The target is the thiamine biosynthesis protein ThiS from a Gammaproteobacteria bacterium.

Target sequence, whose residues carry no prefix: MLGSSPIKIFINGDLKKFPQETNIVSVLESLNISSKHIAIEINESLVFRSYWEETHLKDGDKVEIVKAIGGG

Starting antibody Fv, with heavy (H:) and light (L:) chains each numbered sequentially: VH: EVQLVESGGGVVQPGRSLRLSCAASGFTFSDYIMHWVRQAPGKGLEWVAVIGSSGTSKYYADSVKGRFTISRDNSKSTLYLQMNNLRAEDTAVYYCARDLFLAGASEPRNGPAFAYWGQGTLVTVSS VL: QSVLTQPPSVSAAPGQKVTISCSGSSSNIGRLSVSWYQQLPGTAPKLLIYDNNKRPSGIPDRFSGSKSGTSATLGITGLQTGDEADYYCGTGDVFDPIFVFGGGTKLTVL

Predicted starting complex, target first:
Amino acid sequence: MLGSSPIKIFINGDLKKFPQETNIVSVLESLNISSKHIAIEINESLVFRSYWEETHLKDGDKVEIVKAIGGG
Amino acid sequence: EVQLVESGGGVVQPGRSLRLSCAASGFTFSDYIMHWVRQAPGKGLEWVAVIGSSGTSKYYADSVKGRFTISRDNSKSTLYLQMNNLRAEDTAVYYCARDLFLAGASEPRNGPAFAYWGQGTLVTVSS
Amino acid sequence: QSVLTQPPSVSAAPGQKVTISCSGSSSNIGRLSVSWYQQLPGTAPKLLIYDNNKRPSGIPDRFSGSKSGTSATLGITGLQTGDEADYYCGTGDVFDPIFVFGGGTKLTVL
């Protein structure tokens, strides 16, 4: 049982629960998603990859995991 | 006042190793993402590496992958660059730089900016 | 070759205006913020512009930044002899964990 209520966030439109203080890296690990050739948006704003560990999610956040566009 | 002071530069032969340090003061070092940037004599800026505030996330330019290791000791407010198997092409002034991004902020940022720089330390790799 | 392309040099007289371009791609300038740096001779770089068009405290408003599509522009008005320096753009990439600088532009104030 977590010490505080879990946060609820949308991952590609699906609601999922995570502990407080969850960051982007923890989300990818929890979902077993490779970090290669993907981009992350939170609430329609792109997040620079080196900031993923430093970016904490909030209750209600809408996260989009976007795969690389071909050729790039 | 924010200060970054690099040290550890010098003249070394190709194939040797060197460790650079960057001593930070005037801010909470453990709150910030840190970078190394280098500049070969008469040339432009080249980004080298980045390390997350906890020291876990590390990323490198292709030109140094497998040879250089970025690290930090937050208890000493010090950033490091371990440079192995040095080549003539690694000859440069090495700057440490503080990212504008404050760790733990809930607002995402979509591009780094380097507001604070040290004065650099010269590394010369020659036979 | 640099991923971000800048003209090697620009020049103008004191009091005039100059622009410096930075051309990239959809995976960098097209989607991520651009920063600009001034490097006076013999000194460390100094941040002029972040988040495409924002100035840090202490940077005069005659320095401006803008971005359109996959290109960014640094504008400098009211040129002074002290503006003679190298200027660099920089940005990251949405898919790879890298940062890149442009090749740099030498500004000569005649």
């Amino acid at each position: 049982m977590l010490g505080s209520s879990p946060i609820k966030i949308f991952i590609n439109g699906d609601l999922k629960k995570f502990p407080q203080e969850t960051n982007i890296v923890s989300v990818l690990e929890s979902l077993n998603i490779s970090s290669k050739h993907i981009a992350i948006e939170i609430n329609e704003s792109l997040v620079f990859r080196s900031y993923w560990e430093e970016t904490h999610l909030k209750d209600g956040d809408k996260v989009e995991i976007v795969k690389a566009i071909g050729g790039g | 006042e924010v200060q970054l002071v690099e040290s550890g530069g010098g003249v070394v032969q190709p194939g040797r190793s060197l460790r650079l340090s960057c001593a930070a003061s005037g801010f909470t070092f453990s709150d910030y993402i840190m970078h190394w940037v280098r500049q070969a004599p008469g040339k432009g800026l080249e980004w080298v590496a980045v390390i997350g505030s906890s020291g876990t996330s590390k990323y490198y330019a292709d030109s140094v992958k497998g040879r250089f290791t970025i690290s930090r000791d937050n208890s000493k407010s010090t950033l490091y660059l371990q440079m192995n198997n040095l080549r003539a092409e690694d000859t440069a002034v090495y700057y440490c730089a503080r990212d504008l991004f404050l760790a733990g902020a809930s607002e995402p940022r979509n591009g780094p900016a380097f507001a604070y720089w040290g004065q650099g330390t010269l590394v010369t790799v020659s036979s | 070759q640099s991923v971000l392309t800048q003209p090697p040099s620009v020049s103008a007289a004191p009091g005039q205006k100059v622009t410096i371009s930075c051309s990239g791609s959809s995976s960098n300038i097209g989607r991520l913020s651009v920063s600009w740096y001034q490097q006076l001779p013999g000194t460390a770089p100094k941040l002029l512009i972040y988040d495409n068009n924002k100035r840090p405290s202490g940077i005069p408003d005659r320095f401006s930044g803008s971005k359109s599509g996959t290109s960014a522009t640094l504008g400098i008005t009211g040129l002074q002899t002290g503006d003679e320096a190298d200027y660099y753009c920089g940005t990251g990439d949405v898919f790879d964990p890298i940062f890149v600088f442009g090749g740099g532009t030498k500004l000569t104030v005649l």

All structures and binding outcomes here are a computer model's predictions, not measurements.

The first mutant changes L:Asp93 to Phe in CDR-L3, and it ranks higher than the starting design. Both side chains only graze target Phe48, and L:Phe95 loses a backbone hydrogen bond to Arg49, so the contacts do not explain the gain. Removing a charge beside an aromatic ring may help. This mutant becomes the reference, the design on which further substitutions are made.

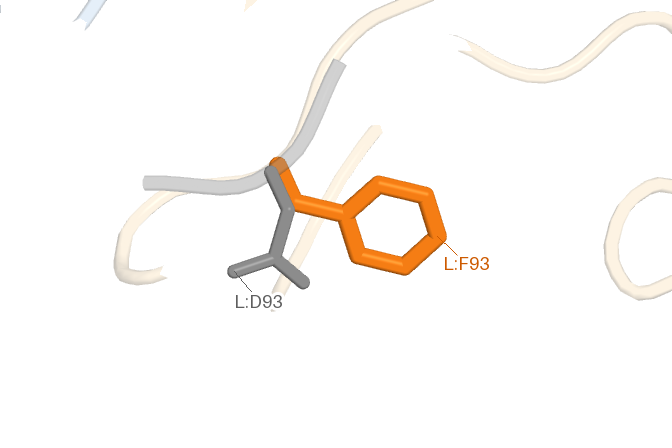
L:Asp93 to Phe, with the old side chain gray and the new one orange; target residues, blue in other close-ups, are too distant to appear. Each close-up shows one of several predicted models, with close polar atoms joined by dashes; only those that persist from model to model count as bonds in the text.

Changing H:Ser53 to Thr and H:Tyr59 to Phe together in CDR-H2 gives higher predicted affinity. Threonine keeps the backbone and side-chain hydrogen bonds to Glu54 while adding a methyl group, and phenylalanine lies against Arg49 and Ser50 as tyrosine did. CDR-H3 gives up some contact with Glu54 and Tyr51. Neither substitution can be credited alone, and both enter the reference.

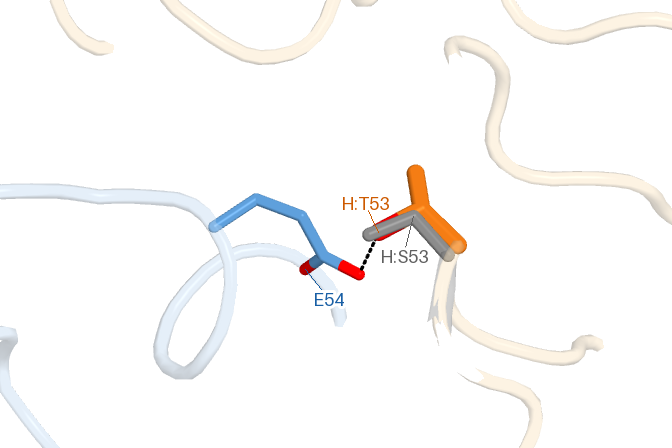
H:Ser53 to Thr beside target Glu54.

With H:Gly111 to Ser in CDR-H3 and L:Leu32 to Val in CDR-L1, the ranking is essentially unchanged. Serine preserves the backbone hydrogen bond to Tyr51. The shorter valine hardly reaches Leu46, and L:Val94 also slips off that residue, suggesting some tolerance in this patch. The pair is not kept.

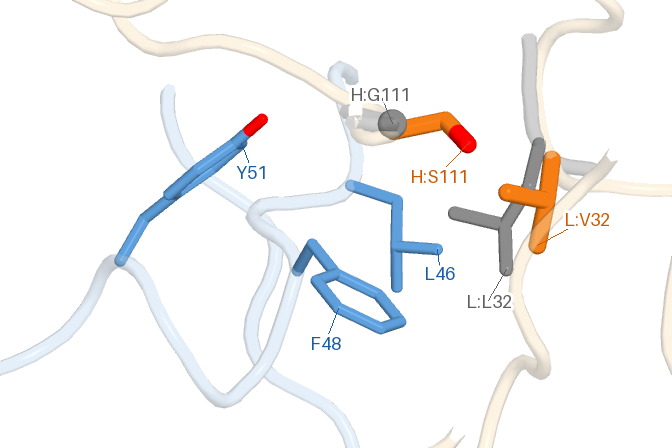
H:Gly111 to Ser and L:Leu32 to Val, with target Leu46, Phe48 and Tyr51.

The next mutant pairs H:Gly111 to Ser with H:Ile33 to Leu in CDR-H1, and ranks higher. Leucine retains the packing against Tyr51 and Glu54 and also reaches Ser50, while serine this time loses the backbone bond to Tyr51. In CDR-H3, H:Ala103 regains Glu54 as contacts with Val47 and Lys58 disappear. A better fit of leucine's branching against the target helix is plausible, but the substitution is not tested alone. Both are carried into the reference.

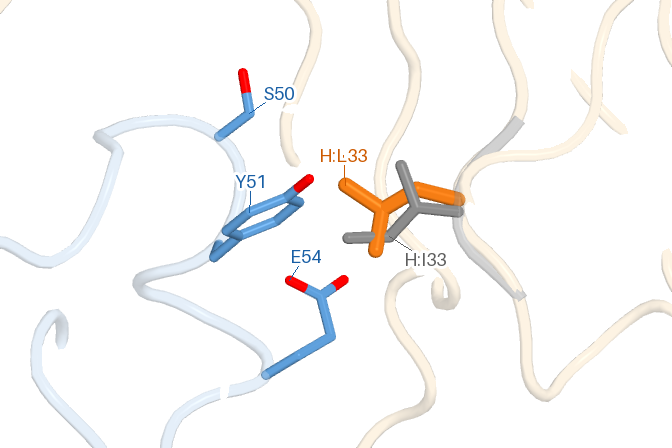
H:Ile33 to Leu, with target Ser50, Tyr51 and Glu54.

Back in CDR-H2, H:Ser57 to Arg with H:Phe59 to Asn lowers predicted affinity. The serine's hydrogen bond to Glu53 gives way to glancing arginine contacts with Val25, Arg49, Trp52 and Glu53. Asparagine hydrogen-bonds to Ser50 but gives up the ring's packing against Arg49 and Ser50. The new bond apparently cannot repay these losses, and the reference stands.

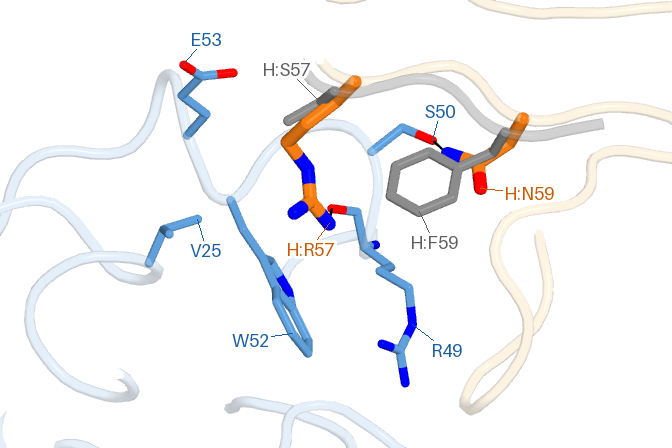
H:Ser57 to Arg and H:Phe59 to Asn among target Val25, Arg49, Ser50, Trp52 and Glu53.

H:Gly104 to Phe in CDR-H3 leaves predicted affinity about where it was. The ring settles against Glu54 and His56, and the loop picks up contacts with Ile42, Thr55 and Lys58, although H:Phe101 leaves Glu54. The extra contact brings no net benefit, so glycine stays.

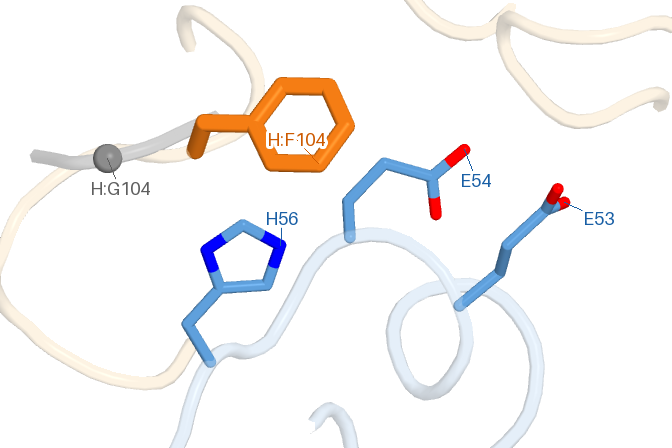
H:Gly104 to Phe near target Glu53, Glu54 and His56.

A mutant taking L:Phe95 to Ser in CDR-L3 ranks far lower. In the reference, this ring lies across Ile38, Ala39, Val66, Lys67 and Ala68, a largely nonpolar surface on and beside the target's strands. Serine manages only a faint contact with Ala68, and probably leaves that surface uncovered.

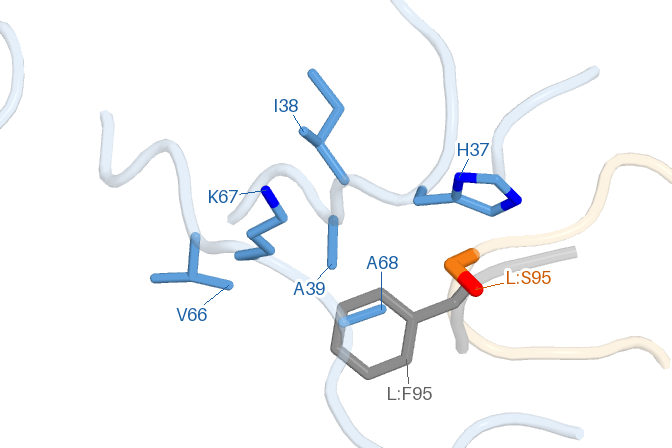
L:Phe95 to Ser, with target His37, Ile38, Ala39, Val66, Lys67 and Ala68.

When H:Phe59 to Asp is combined with H:Asn110 to Leu in CDR-H3, predicted affinity is much lower. Aspartate scarcely meets Arg49 and Ser50, and H:Ser57 loses its hydrogen bond to Glu53. Leucine does rest against Leu46, which asparagine only brushed. Trading a ring for a carboxylate near an acidic part of the helix is a likely cost, though the two effects are mixed here.

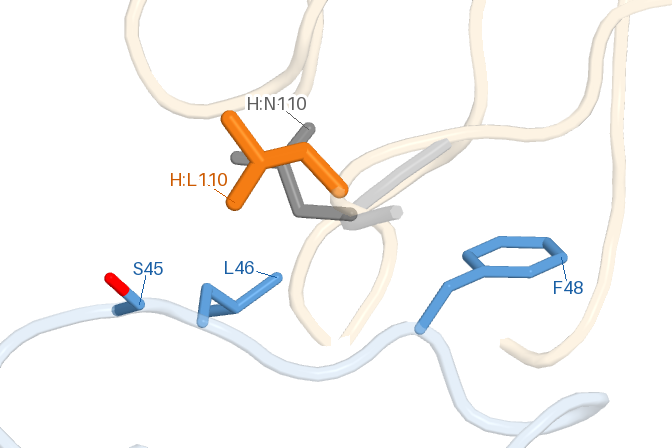
H:Asn110 to Leu, from the double mutant, with target Ser45, Leu46 and Phe48.

On its own, H:Asn110 to Leu ranks lower than the reference. Here the leucine merely skims Phe48 and Tyr51. L:Leu32 gains Phe48, but H:Phe101 comes away from Tyr51 and Glu54, so asparagine may matter for the shape of the loop. The smaller drop suggests that H:Asp59 adds its own penalty in the previous mutant.

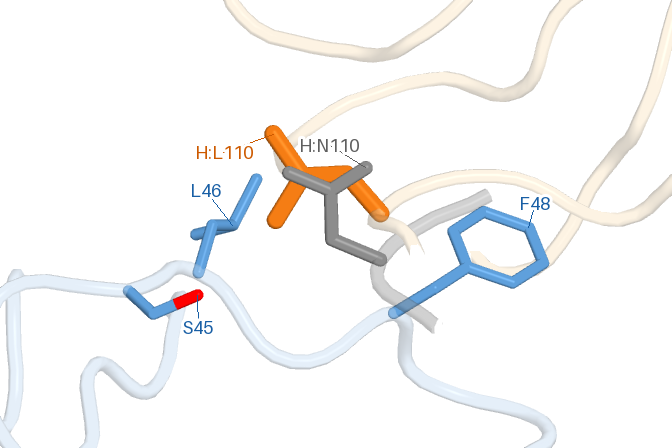
H:Asn110 to Leu alone, with target Ser45, Leu46 and Phe48.

Changing H:Leu33 to Gly lowers predicted affinity. Without a side chain, this CDR-H1 position no longer holds Ser50, Tyr51 or Glu54. H:Thr53 also loses its backbone bond to Glu54, and H:Phe101 its packing there, while H:Thr56 gains a bond to Glu53. Leucine seems both to fill space against the helix and to support its neighbours.

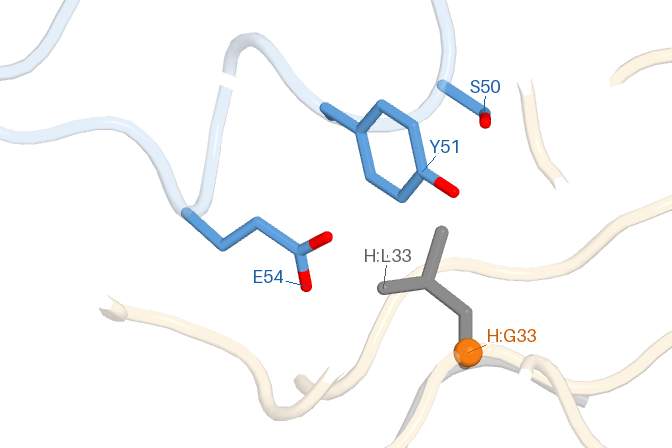
H:Leu33 to Gly opposite target Ser50, Tyr51 and Glu54.

For L:Phe95 to His, predicted affinity is far lower. The imidazole still covers Ile38, Ala39 and Ala68 but no longer rests against Val66 or Lys67. Elsewhere H:Phe59 loses Arg49 and H:Pro108 gains Val47. Together with the serine result, this suggests that the patch needs the size and nonpolar character of phenylalanine, which a smaller, polar ring cannot supply.

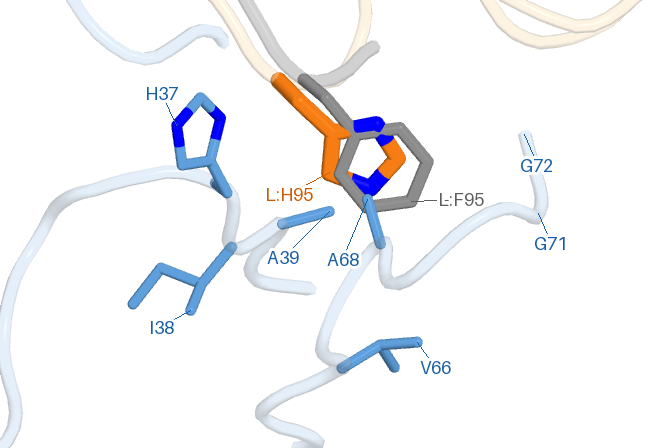
L:Phe95 to His, with target His37, Ile38, Ala39, Val66 and Ala68.

The CDR-H2 pair H:Val50 to Ile and H:Phe59 to Tyr ranks lower. Both new side chains still meet target Ser50, but the ring loses Arg49 and H:Leu33 loses Ser50. Crowding around that small target residue could be responsible, although the blame cannot be placed on either substitution.

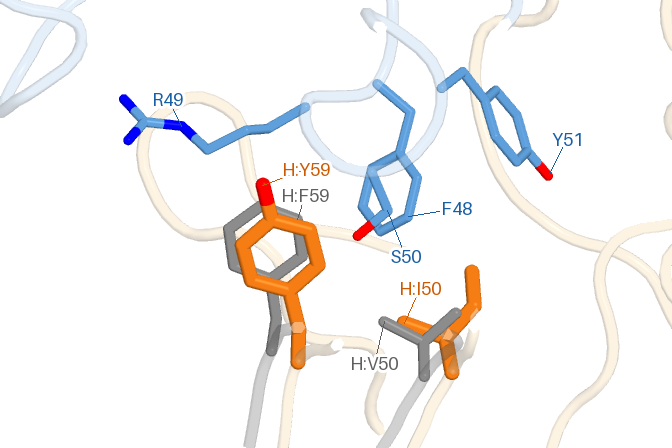
H:Val50 to Ile and H:Phe59 to Tyr, with target Phe48, Arg49, Ser50 and Tyr51.

H:Ser54 to Asp, also in CDR-H2, gives much lower predicted affinity. Serine hydrogen-bonds to Glu53, whereas aspartate makes no lasting contact with the target. Putting a carboxylate in place of a hydroxyl opposite a glutamate removes the donor and probably adds charge repulsion.

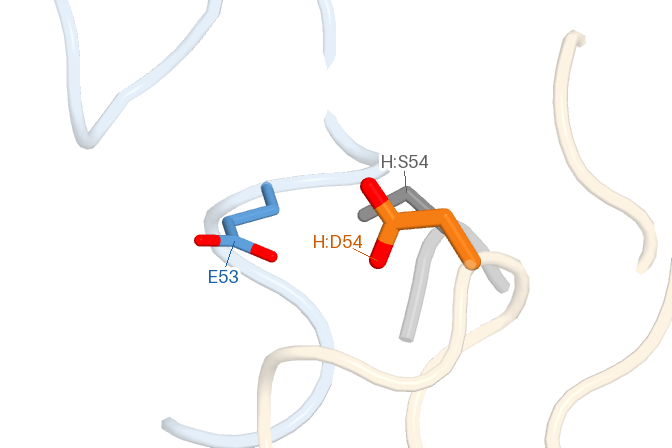
H:Ser54 to Asp beside target Glu53.

The mutant with H:Pro112 to Gly in CDR-H3 ranks far below the reference. Proline sits against the aromatic rings of Phe48 and Tyr51, which glycine hardly reaches. H:Phe101 also leaves Tyr51 and Glu54, and a new main-chain hydrogen bond between H:Arg109 and Phe48 does not compensate. Proline likely provides both a packing surface and stiffness for the loop.

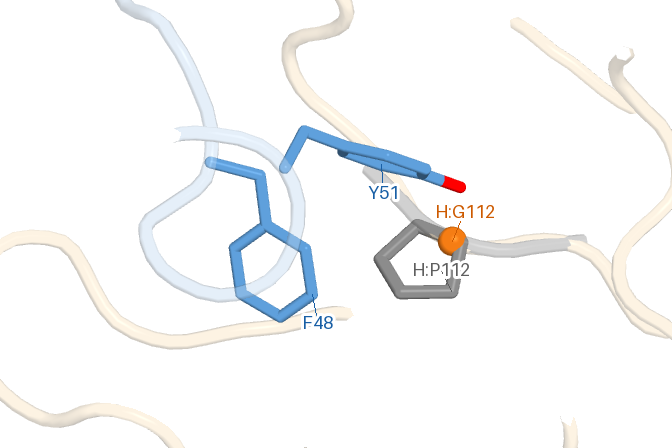
H:Pro112 to Gly, with target Phe48 and Tyr51.

In CDR-L1, L:Arg31 to Asn makes little difference to predicted affinity. The salt bridge to Glu41 is lost, and asparagine only brushes Leu46. Meanwhile H:Arg109 forms a main-chain bond with Leu46 and L:Leu32 gains Phe48. Either these gains offset the loss or the salt bridge contributes little. Arginine stays in the reference.

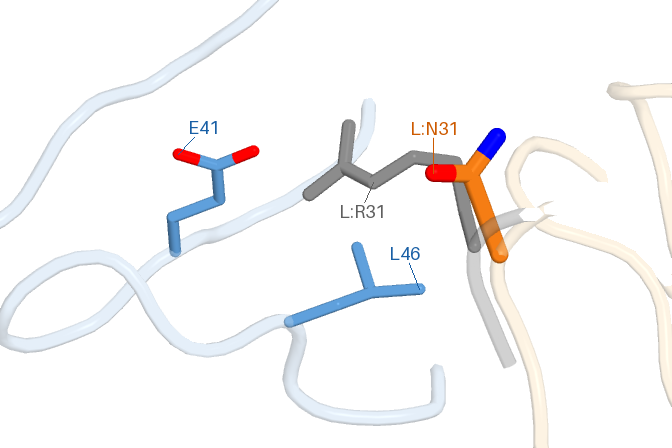
L:Arg31 to Asn near target Glu41 and Leu46.

Taking H:Phe59 to His lowers the ranking. Histidine keeps Ser50 but loses Arg49, and the bond from H:Ser57 to Glu53 disappears. Every replacement of this phenylalanine has weakened the contact with Arg49, which suggests that a nonpolar ring laid along the arginine side chain is what counts here.

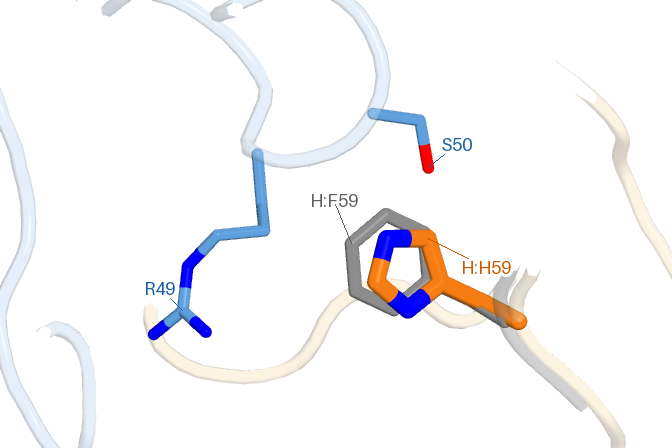
H:Phe59 to His, with target Arg49 and Ser50.

With H:Ser111 to Tyr in CDR-H3, predicted affinity is lower. Serine lightly touches Phe48 and Tyr51, while the much larger tyrosine only grazes Tyr51, and H:Arg109 gains a main-chain bond with Phe48. These contacts do not account for the drop, though the loop may accommodate a bulky side chain poorly here.

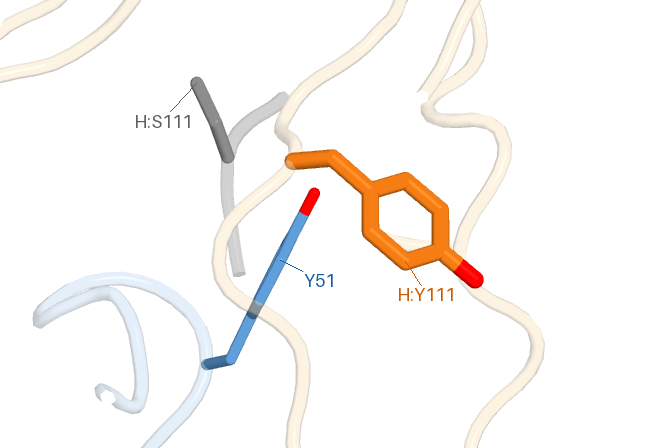
H:Ser111 to Tyr beside target Tyr51.

The best design overall is the fourth mutant, which carries H:Ile33 to Leu, H:Ser53 to Thr, H:Tyr59 to Phe, H:Gly111 to Ser and L:Asp93 to Phe. It ranks far higher than the starting design, and its interface is predicted with moderate confidence.

Final sequence: VH: EVQLVESGGGVVQPGRSLRLSCAASGFTFSDYLMHWVRQAPGKGLEWVAVIGTSGTSKFYADSVKGRFTISRDNSKSTLYLQMNNLRAEDTAVYYCARDLFLAGASEPRNSPAFAYWGQGTLVTVSS VL: QSVLTQPPSVSAAPGQKVTISCSGSSSNIGRLSVSWYQQLPGTAPKLLIYDNNKRPSGIPDRFSGSKSGTSATLGITGLQTGDEADYYCGTGFVFDPIFVFGGGTKLTVL

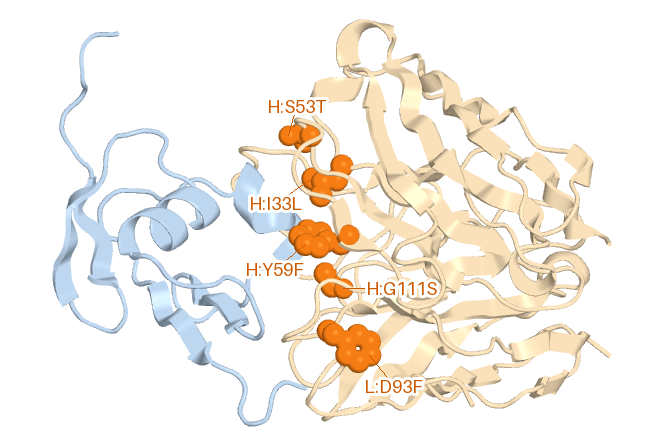
The whole final complex, with the target pale blue, the binder pale orange and the side chains that differ from the start as orange spheres.

For this target, the predictions favor a binder that covers both the helical stretch from Arg49 to Glu54 and the neighbouring strand surface. They call for a large nonpolar ring at L:Phe95 over Ile38, Ala39 and Val66, another at H:Phe59 against Arg49 and Ser50, an aliphatic side chain at H:Leu33, and H:Pro112 against Phe48 and Tyr51. Small hydroxyl-bearing residues at H:Thr53, H:Ser54 and H:Ser57 suit the acidic Glu53 and Glu54. L:Phe93 is preferred to aspartate despite little direct contact. H:Asp99, H:Phe101 and H:Arg109 also meet Tyr51 in the model, but are never varied.

The predictions argue against polar replacements for L:Phe95 or H:Phe59, a carboxylate facing Glu53, glycine in place of H:Leu33 or H:Pro112, leucine at H:Asn110 and tyrosine at H:Ser111. H:Gly104 and L:Arg31 appear more tolerant, since neither added packing at the first nor a lost salt bridge at the second appreciably changes predicted affinity.